Engineer: The target is the archaeal DNA-directed RNA polymerase subunit Rpo5: MVESNFNVLEHNLVPEHYLLSPEDAEKVLAELNITKDQLPKIRRGDACVKLLENIYGPIPEGSIIKIIRKSATAEAFVTYRLVIKEVKG

The starting design is an 88-residue minibinder: GLKYVYQIEFVFKKEPGTYSNAFVISDKKYSKKELKKIVKKNLKKKGIDPEDVQIEAIFEYKGKEAKQIRDFEKNYPKEDAKYVFFIN

Co-folded model of the target and the binder:
Amino acid sequence: MVESNFNVLEHNLVPEHYLLSPEDAEKVLAELNITKDQLPKIRRGDACVKLLENIYGPIPEGSIIKIIRKSATAEAFVTYRLVIKEVKG
Amino acid sequence: GLKYVYQIEFVFKKEPGTYSNAFVISDKKYSKKELKKIVKKNLKKKGIDPEDVQIEAIFEYKGKEAKQIRDFEKNYPKEDAKYVFFIN
Repeated sequence: MVESNFNVLEHNLVPEHYLLSPEDAEKVLAELNITKDQLPKIRRGDACVKLLENIYGPIPEGSIIKIIRKSATAEAFVTYRLVIKEVKG
Repeated sequence: GLKYVYQIEFVFKKEPGTYSNAFVISDKKYSKKELKKIVKKNLKKKGIDPEDVQIEAIFEYKGKEAKQIRDFEKNYPKEDAKYVFFIN
């Protein structure tokens, strides 16, 4: 939560989402010293993943999404999600 | 017409390691309380138990970013996108 009151809806802190290339994904995992399965997950049918497909084309399972969040103090916070299969239905 | 674009981050309480996002694209401005109700109602229509949903954050896109999302979702809808809700 970027804000503790009603005004969360008017801030400039919308997270940015990017698809990592396979090369950048390998570099990130190596730098973090983790495997893909240790990342938090995001499903293929997620609204943000599908929006990115308008830019990148189909985003398969196993892809890594980079998320950049900016705080009110302007410091960026970077996280990553592993794309996993969508639940049926 | 549709002017507002919100992103709602949520988790399923039964699967806390998986994060999810919905878009609400609406013709009027909604409060945080109203958006939580709208999202849970529409997730229920998708067969998702609203009691399993924990909303983590709500963001509003502004300006050109809101326009880009609105235009993409209107003009290039993805049949397998699960959580894009148009609210009139």

What does the site look like?

Analyst: The target offers a helical surface with Ala47, Cys48, Lys50, Leu51 and Asn54, strands carrying Lys41, Arg43, Arg69, Arg81 and Ile84, and loops including Val14, Pro15, Gly45 and Asp46. All structures and binding outcomes here are computed predictions, not measurements. Each trial makes replacements in the template, meaning the best design so far, and is compared with it.

Engineer: The first trial pairs Y19W with I58V. The binder's loop residue Tyr19 rests against target Pro40 and Arg81 and pairs backbones with Lys41, while its strand residue Ile58 touches target Leu9. Do these replacements weaken the interaction?

Analyst: No, the predicted interaction is essentially unaffected, and the template stays. Trp19 keeps the Lys41 and Arg81 contacts, which may be enough, while Val58 has no stable partner.

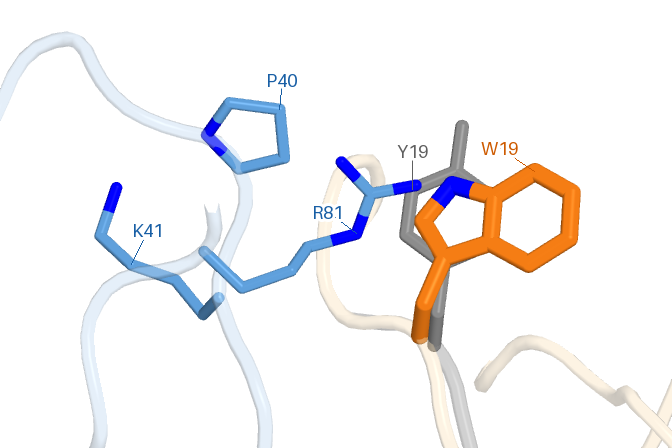
Y19W beside target Pro40, Lys41 and Arg81, with the old side chain gray, the new one orange and target residues blue. In every panel, a dashed line is a polar contact in that particular model; the text goes by what most predictions agree on, which may be fewer bonds.

Engineer: Glu9, on the binder's first strand, forms a salt bridge with target Arg69. Does E9D do anything to binding at all?

Analyst: Yes, it weakens predicted binding and is dropped. Asp9 only grazes Arg69. It has the same charge but is a carbon shorter, so reach probably matters.

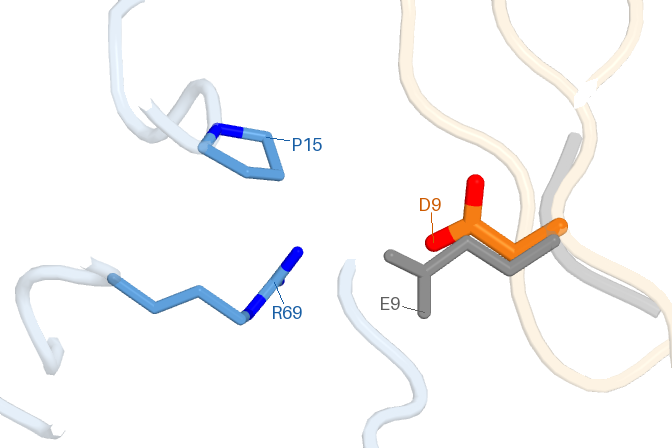
E9D with target Pro15 and Arg69.

Engineer: Lys82, on the binder's fourth strand, pairs backbones with target Gly45, touches Glu86 and hydrogen-bonds to the Gly89 backbone. Is binding lower or higher after K82E?

Analyst: Lower in the prediction, so lysine stays. Glu82 hardly meets Gly45, the binder shifts, and its Asp80 loses a salt bridge to target Lys50. Repulsion from target Glu86 is a plausible cause.

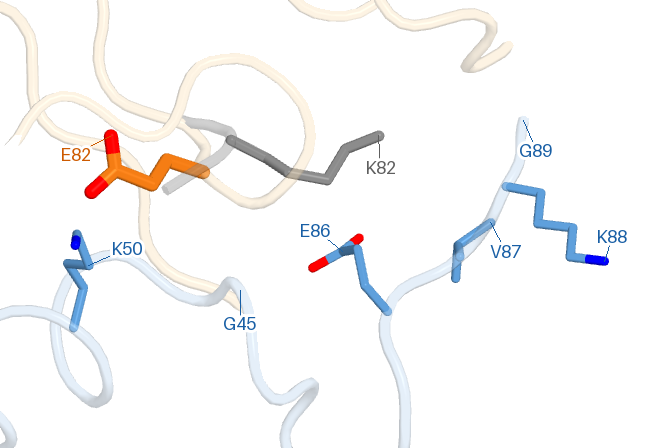
K82E with target Gly45, Lys50, Glu86 and Gly89.

Engineer: Next come N21M, Y61M and K82L. Asn21, on the binder's second strand, hydrogen-bonds to target Asp46 and the Ala47 backbone and touches Cys48. Binder Tyr61, in a loop, meets target Val14, and Lys82 sits as described. Does this set weaken the interaction?

Analyst: Yes, it is predicted to weaken it greatly and is discarded. The binder cannot be placed reliably, so there are no new contacts to read. Lost polar bonds may contribute, but no single replacement can be blamed.

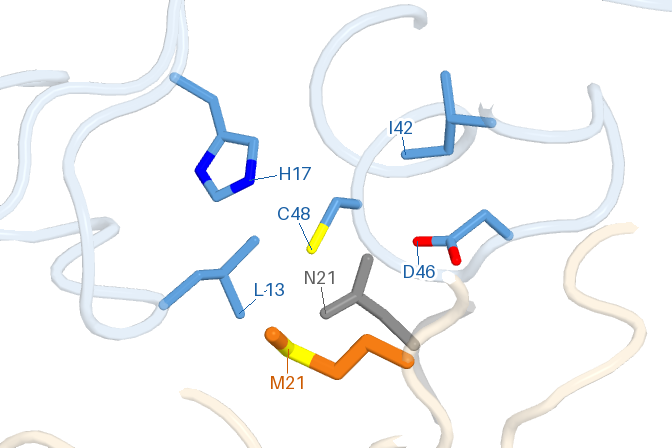
N21M with target Ile42, Asp46 and Cys48.

Engineer: Phe59, on the binder's third strand, lies against target Leu13, Val14 and Pro15. Does F59Y do anything to binding?

Analyst: Yes, it strengthens predicted binding and enters the template. Tyr59 still covers Val14 and Pro15. Its hydroxyl may suit a patch bordered by target Arg69, but no new bond appears in this model to explain the gain.

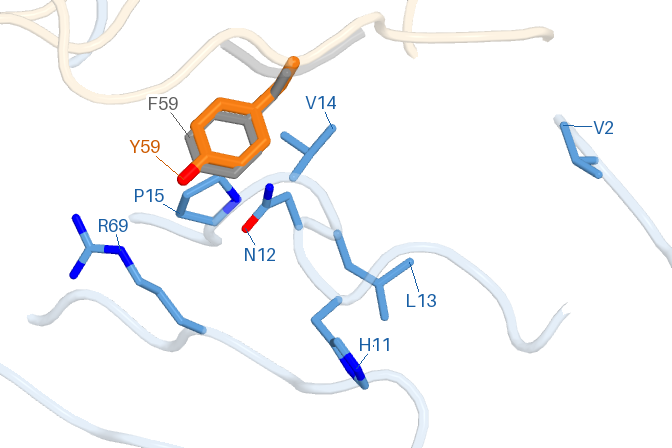
F59Y with target Leu13, Val14, Pro15 and Arg69.

Engineer: Phe23, on the binder's second strand, contacts target Ala47, Cys48 and Leu51, and binder Tyr61 touches target Val14. Is binding lower or higher after F23Y with Y61W?

Analyst: Lower, as modelled, so neither is kept. Trp61 retains Val14, but Tyr23 loses Cys48, and binder Lys82 loses its backbone bond to target Gly45. A hydroxyl may fit that nonpolar helical patch poorly, though the tryptophan could also be responsible.

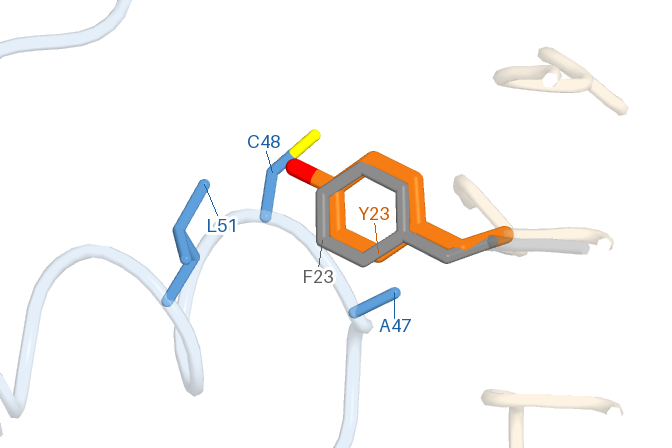
F23Y with target Ala47, Cys48 and Leu51.

Engineer: In a binder loop, Lys78 brushes target Lys50, Glu53 and Asn54, and Ala81 sits against that same lysine. Do K78R and A81T weaken the interaction?

Analyst: Yes, the computed interaction is far weaker, and the template stands. Arg78 lies on Lys50 and bonds to its backbone, but Thr81 has no lasting contact, and binder Lys82 no longer pairs with target Gly45. Branched threonine might disturb the backbone there, although its effect is not isolated.

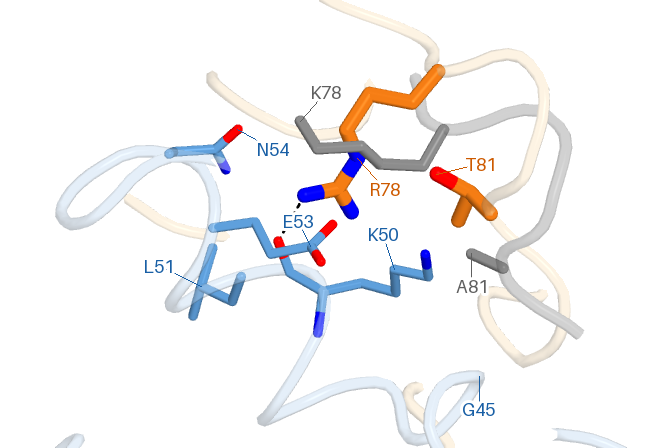
K78R and A81T with target Gly45, Lys50, Glu53 and Asn54.

Engineer: The binder's loop residues Glu15 and Asp80 form salt bridges with target Arg43 and Lys50 respectively, and its helical Ile69 touches target Leu51. Do E15F, I69T and D80A together affect binding at all?

Analyst: Yes, they weaken predicted binding severely and are dropped. No dependable arrangement of the complex emerges. Removing the acids and shrinking a hydrophobic side chain could each contribute.

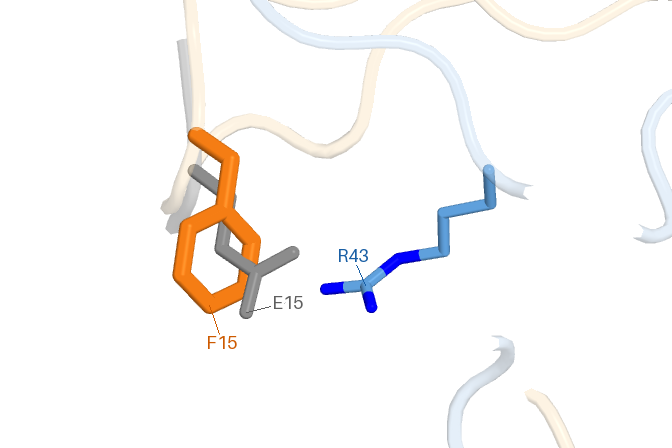
E15F near target Arg43, with the variant laid onto the earlier design's pose.

Engineer: Now take F72P, K78H and Y83Q. The binder's loop residue Phe72 rests on target Leu51 and Asn54, its Lys78 skims that helix, and its strand residue Tyr83 grazes target Ala47. Is binding lower or higher afterward?

Analyst: Higher, by prediction, and all three join the template. His78 lies against target Lys50 and hydrogen-bonds to Asn54, while Pro72 and Gln83 make no stable contact. Binder Glu9 gains a salt bridge to target Arg81, and binder Tyr59 a hydrogen bond to target Arg69. The whole interface may seat better, but the credit cannot be divided.

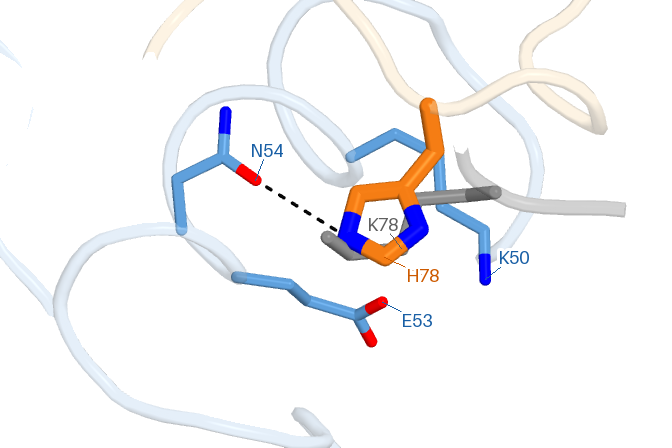
K78H with target Lys50, Glu53 and Asn54.

Engineer: The binder's loop residue Thr18 touches target Lys41. Does T18Y weaken the interaction?

Analyst: Yes, the modelled interaction weakens sharply, so threonine stays. Tyr18 reaches target Lys41, Arg43 and Ile84, yet neighbouring Tyr19 changes partners, binder Gln7 leaves target Cys48, and binder Glu9 loses target Arg81. The large ring seems to gain local contact at the expense of the wider fit.

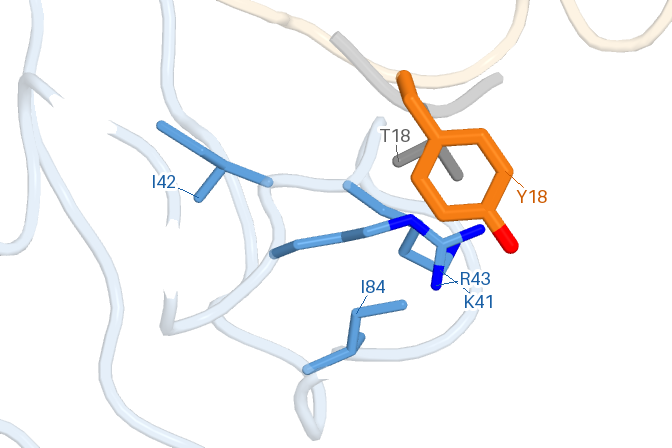
T18Y with target Lys41, Ile42, Arg43 and Ile84.

Engineer: Glu65, on the binder's second helix, only just reaches target Val14. Does E65K do anything to binding?

Analyst: Not really, it is predicted to be neutral and is not kept. Lys65 forms a salt bridge with target Glu16, perhaps too exposed to water to add much.

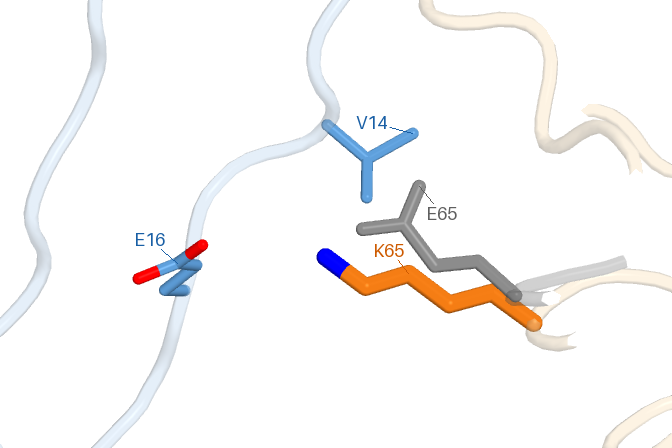
E65K with target Val14 and Glu16.

Engineer: Binder Glu15 pairs its charge with target Arg43. Is binding lower or higher after E15W alone?

Analyst: Far lower in the prediction, so glutamate stays. The binder's position becomes uncertain. The salt bridge probably anchors this loop, which fits the earlier set containing E15F, though aromatic bulk could also be the trouble.

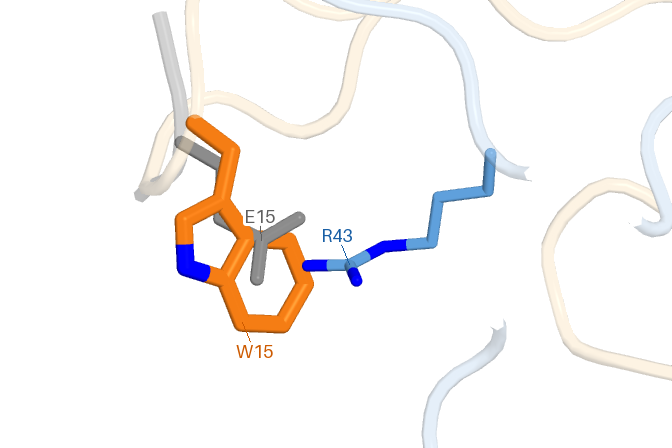
E15W near target Arg43, with the variant laid onto the earlier design's pose.

Engineer: Binder Thr18 rests on target Lys41, and binder Gln83 has no regular partner. Do T18V and Q83Y weaken the interaction?

Analyst: No, the predicted interaction tightens, and both enter the template. Val18 touches target Lys41 and Ile84, and the restored Tyr83 grazes target Ala47. Binder Lys82 gains a backbone bond to Ala47, although binder Asp80 loses its salt bridge. Valine may supply nonpolar contact without tyrosine's bulk, but either replacement could account for the gain.

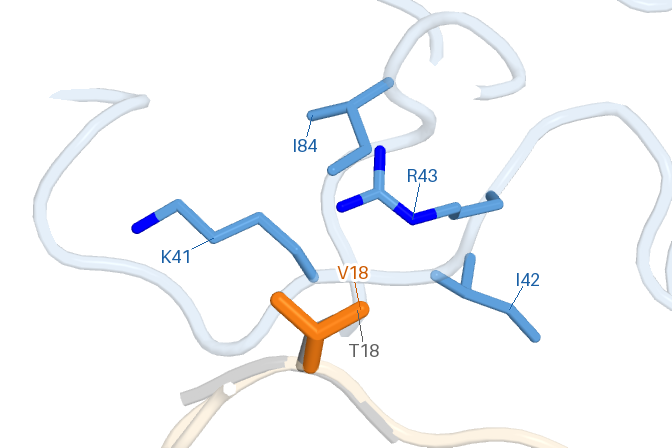
T18V with target Lys41, Ile42, Arg43 and Ile84.

Engineer: Binder Asn21 hydrogen-bonds to target Asp46 and touches Cys48, while binder Phe23 covers target Ala47 and Cys48. Do N21A and F23Y do anything to binding?

Analyst: Yes, they greatly weaken computed binding and are discarded. Ala21 keeps only the backbone bond to Asp46, while Tyr23 holds its contacts and adds target Leu51. Losing asparagine's side-chain bond is a likely cost, though F23Y also appears in an earlier unfavorable pair.

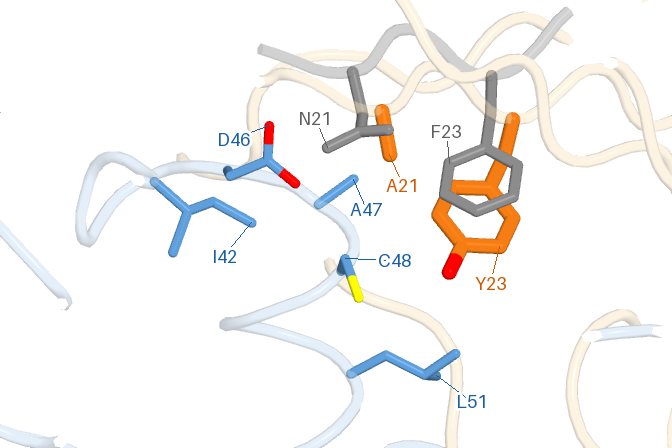
N21A and F23Y with target Asp46, Ala47, Cys48 and Leu51.

Engineer: On the binder's strands, Ser20 lightly touches target Asp46, and Val84 target Ala47. Is binding lower or higher after S20H with V84S?

Analyst: Neither; it is predicted to be essentially the same, and the template stays. His20 skims target Arg43 and Asp46, and Ser84 has no persistent contact. Both positions seem peripheral.

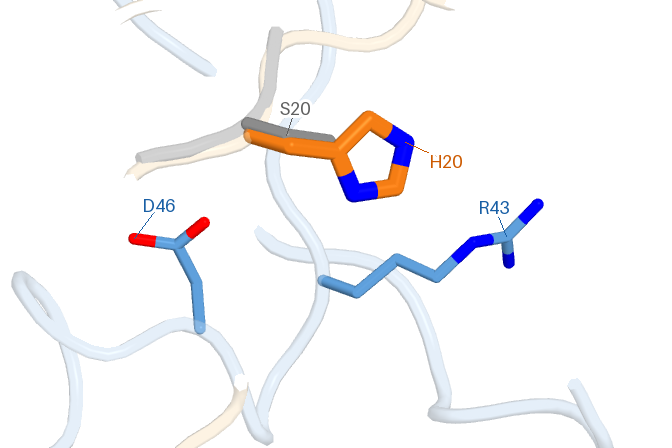
S20H with target Arg43 and Asp46.

Engineer: Binder Asn21 and Phe23 still cover target Asp46 through Cys48. Do N21F and F23M weaken the interaction?

Analyst: Yes, by a wide margin in the prediction, so neither is kept. Phe21 touches target Ile42, Asp46 and Cys48 and keeps the backbone bond, but its ring cannot replace the side-chain hydrogen bond. Met23 touches only target Ala47. This suggests a need for polarity at binder position 21, though that position never changes alone.

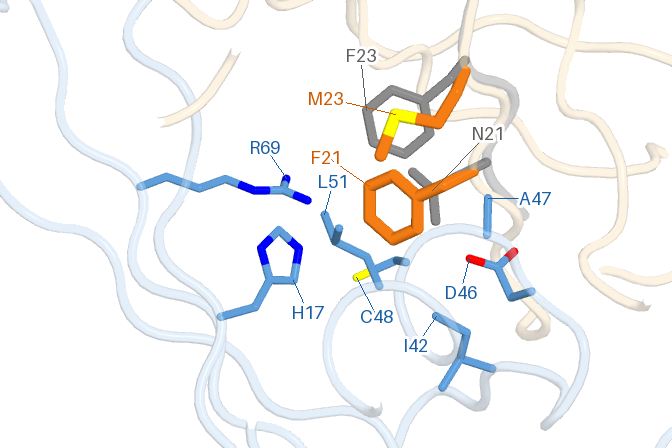
N21F and F23M with target Ile42, Asp46, Ala47 and Cys48.

Engineer: The binder's loop residue Asn75 brushes target Leu51 and Asn54. Does N75H do anything to binding at all?

Analyst: Not really, it is neutral as modelled and is left out. His75 makes a backbone hydrogen bond to Asn54, which apparently adds little.

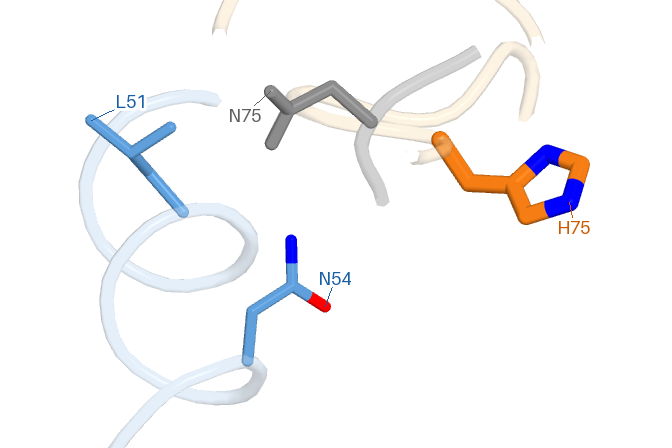
N75H with target Leu51 and Asn54.

Engineer: Which design comes out best overall?

Analyst: The one carrying T18V, F59Y, F72P and K78H. Its predicted binding is far better than the start's, and its interface is modelled with confidence: GLKYVYQIEFVFKKEPGVYSNAFVISDKKYSKKELKKIVKKNLKKKGIDPEDVQIEAIYEYKGKEAKQIRDPEKNYPHEDAKYVFFIN

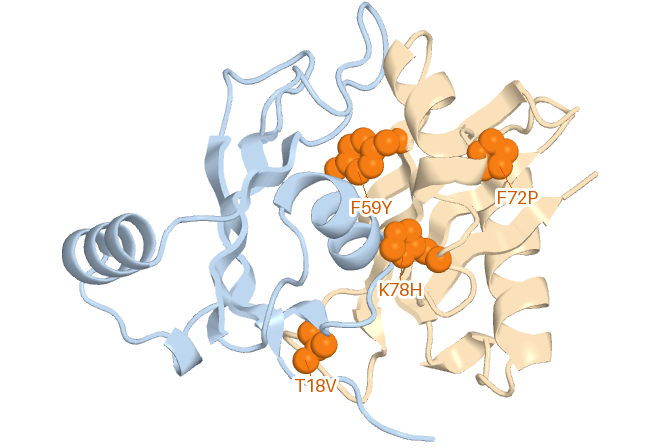
The whole final complex, with the target pale blue, the binder pale orange and side chains that differ from the start as orange spheres.

Engineer: What does this target want from a binder?

Analyst: The predictions favor long acidic side chains facing its arginines: binder Glu9 at target Arg69 and Arg81, and binder Glu15 at target Arg43. In the middle, they favor a small hydrogen-bonding residue, Asn21, at target Asp46, and a nonpolar ring, Phe23, over target Ala47 and Cys48, though that evidence comes from combined replacements. Binder Tyr59 suits target Val14, Pro15 and Arg69, and positive Lys82 suits target Glu86 while pairing backbones with Gly45 and Ala47.

Where the binder's loop runs along target Lys41, they favor a compact residue such as valine at position 18 and tolerate tyrosine or tryptophan at 19. Binder Pro72 and His78 are supported only as part of a group, and small Ala81 seems worth keeping. They argue against shortening the acid at binder position 9, placing aromatics at 15 or 18, reversing the charge at 82, or making 21 nonpolar. Extra contacts at the rim bring little predicted benefit.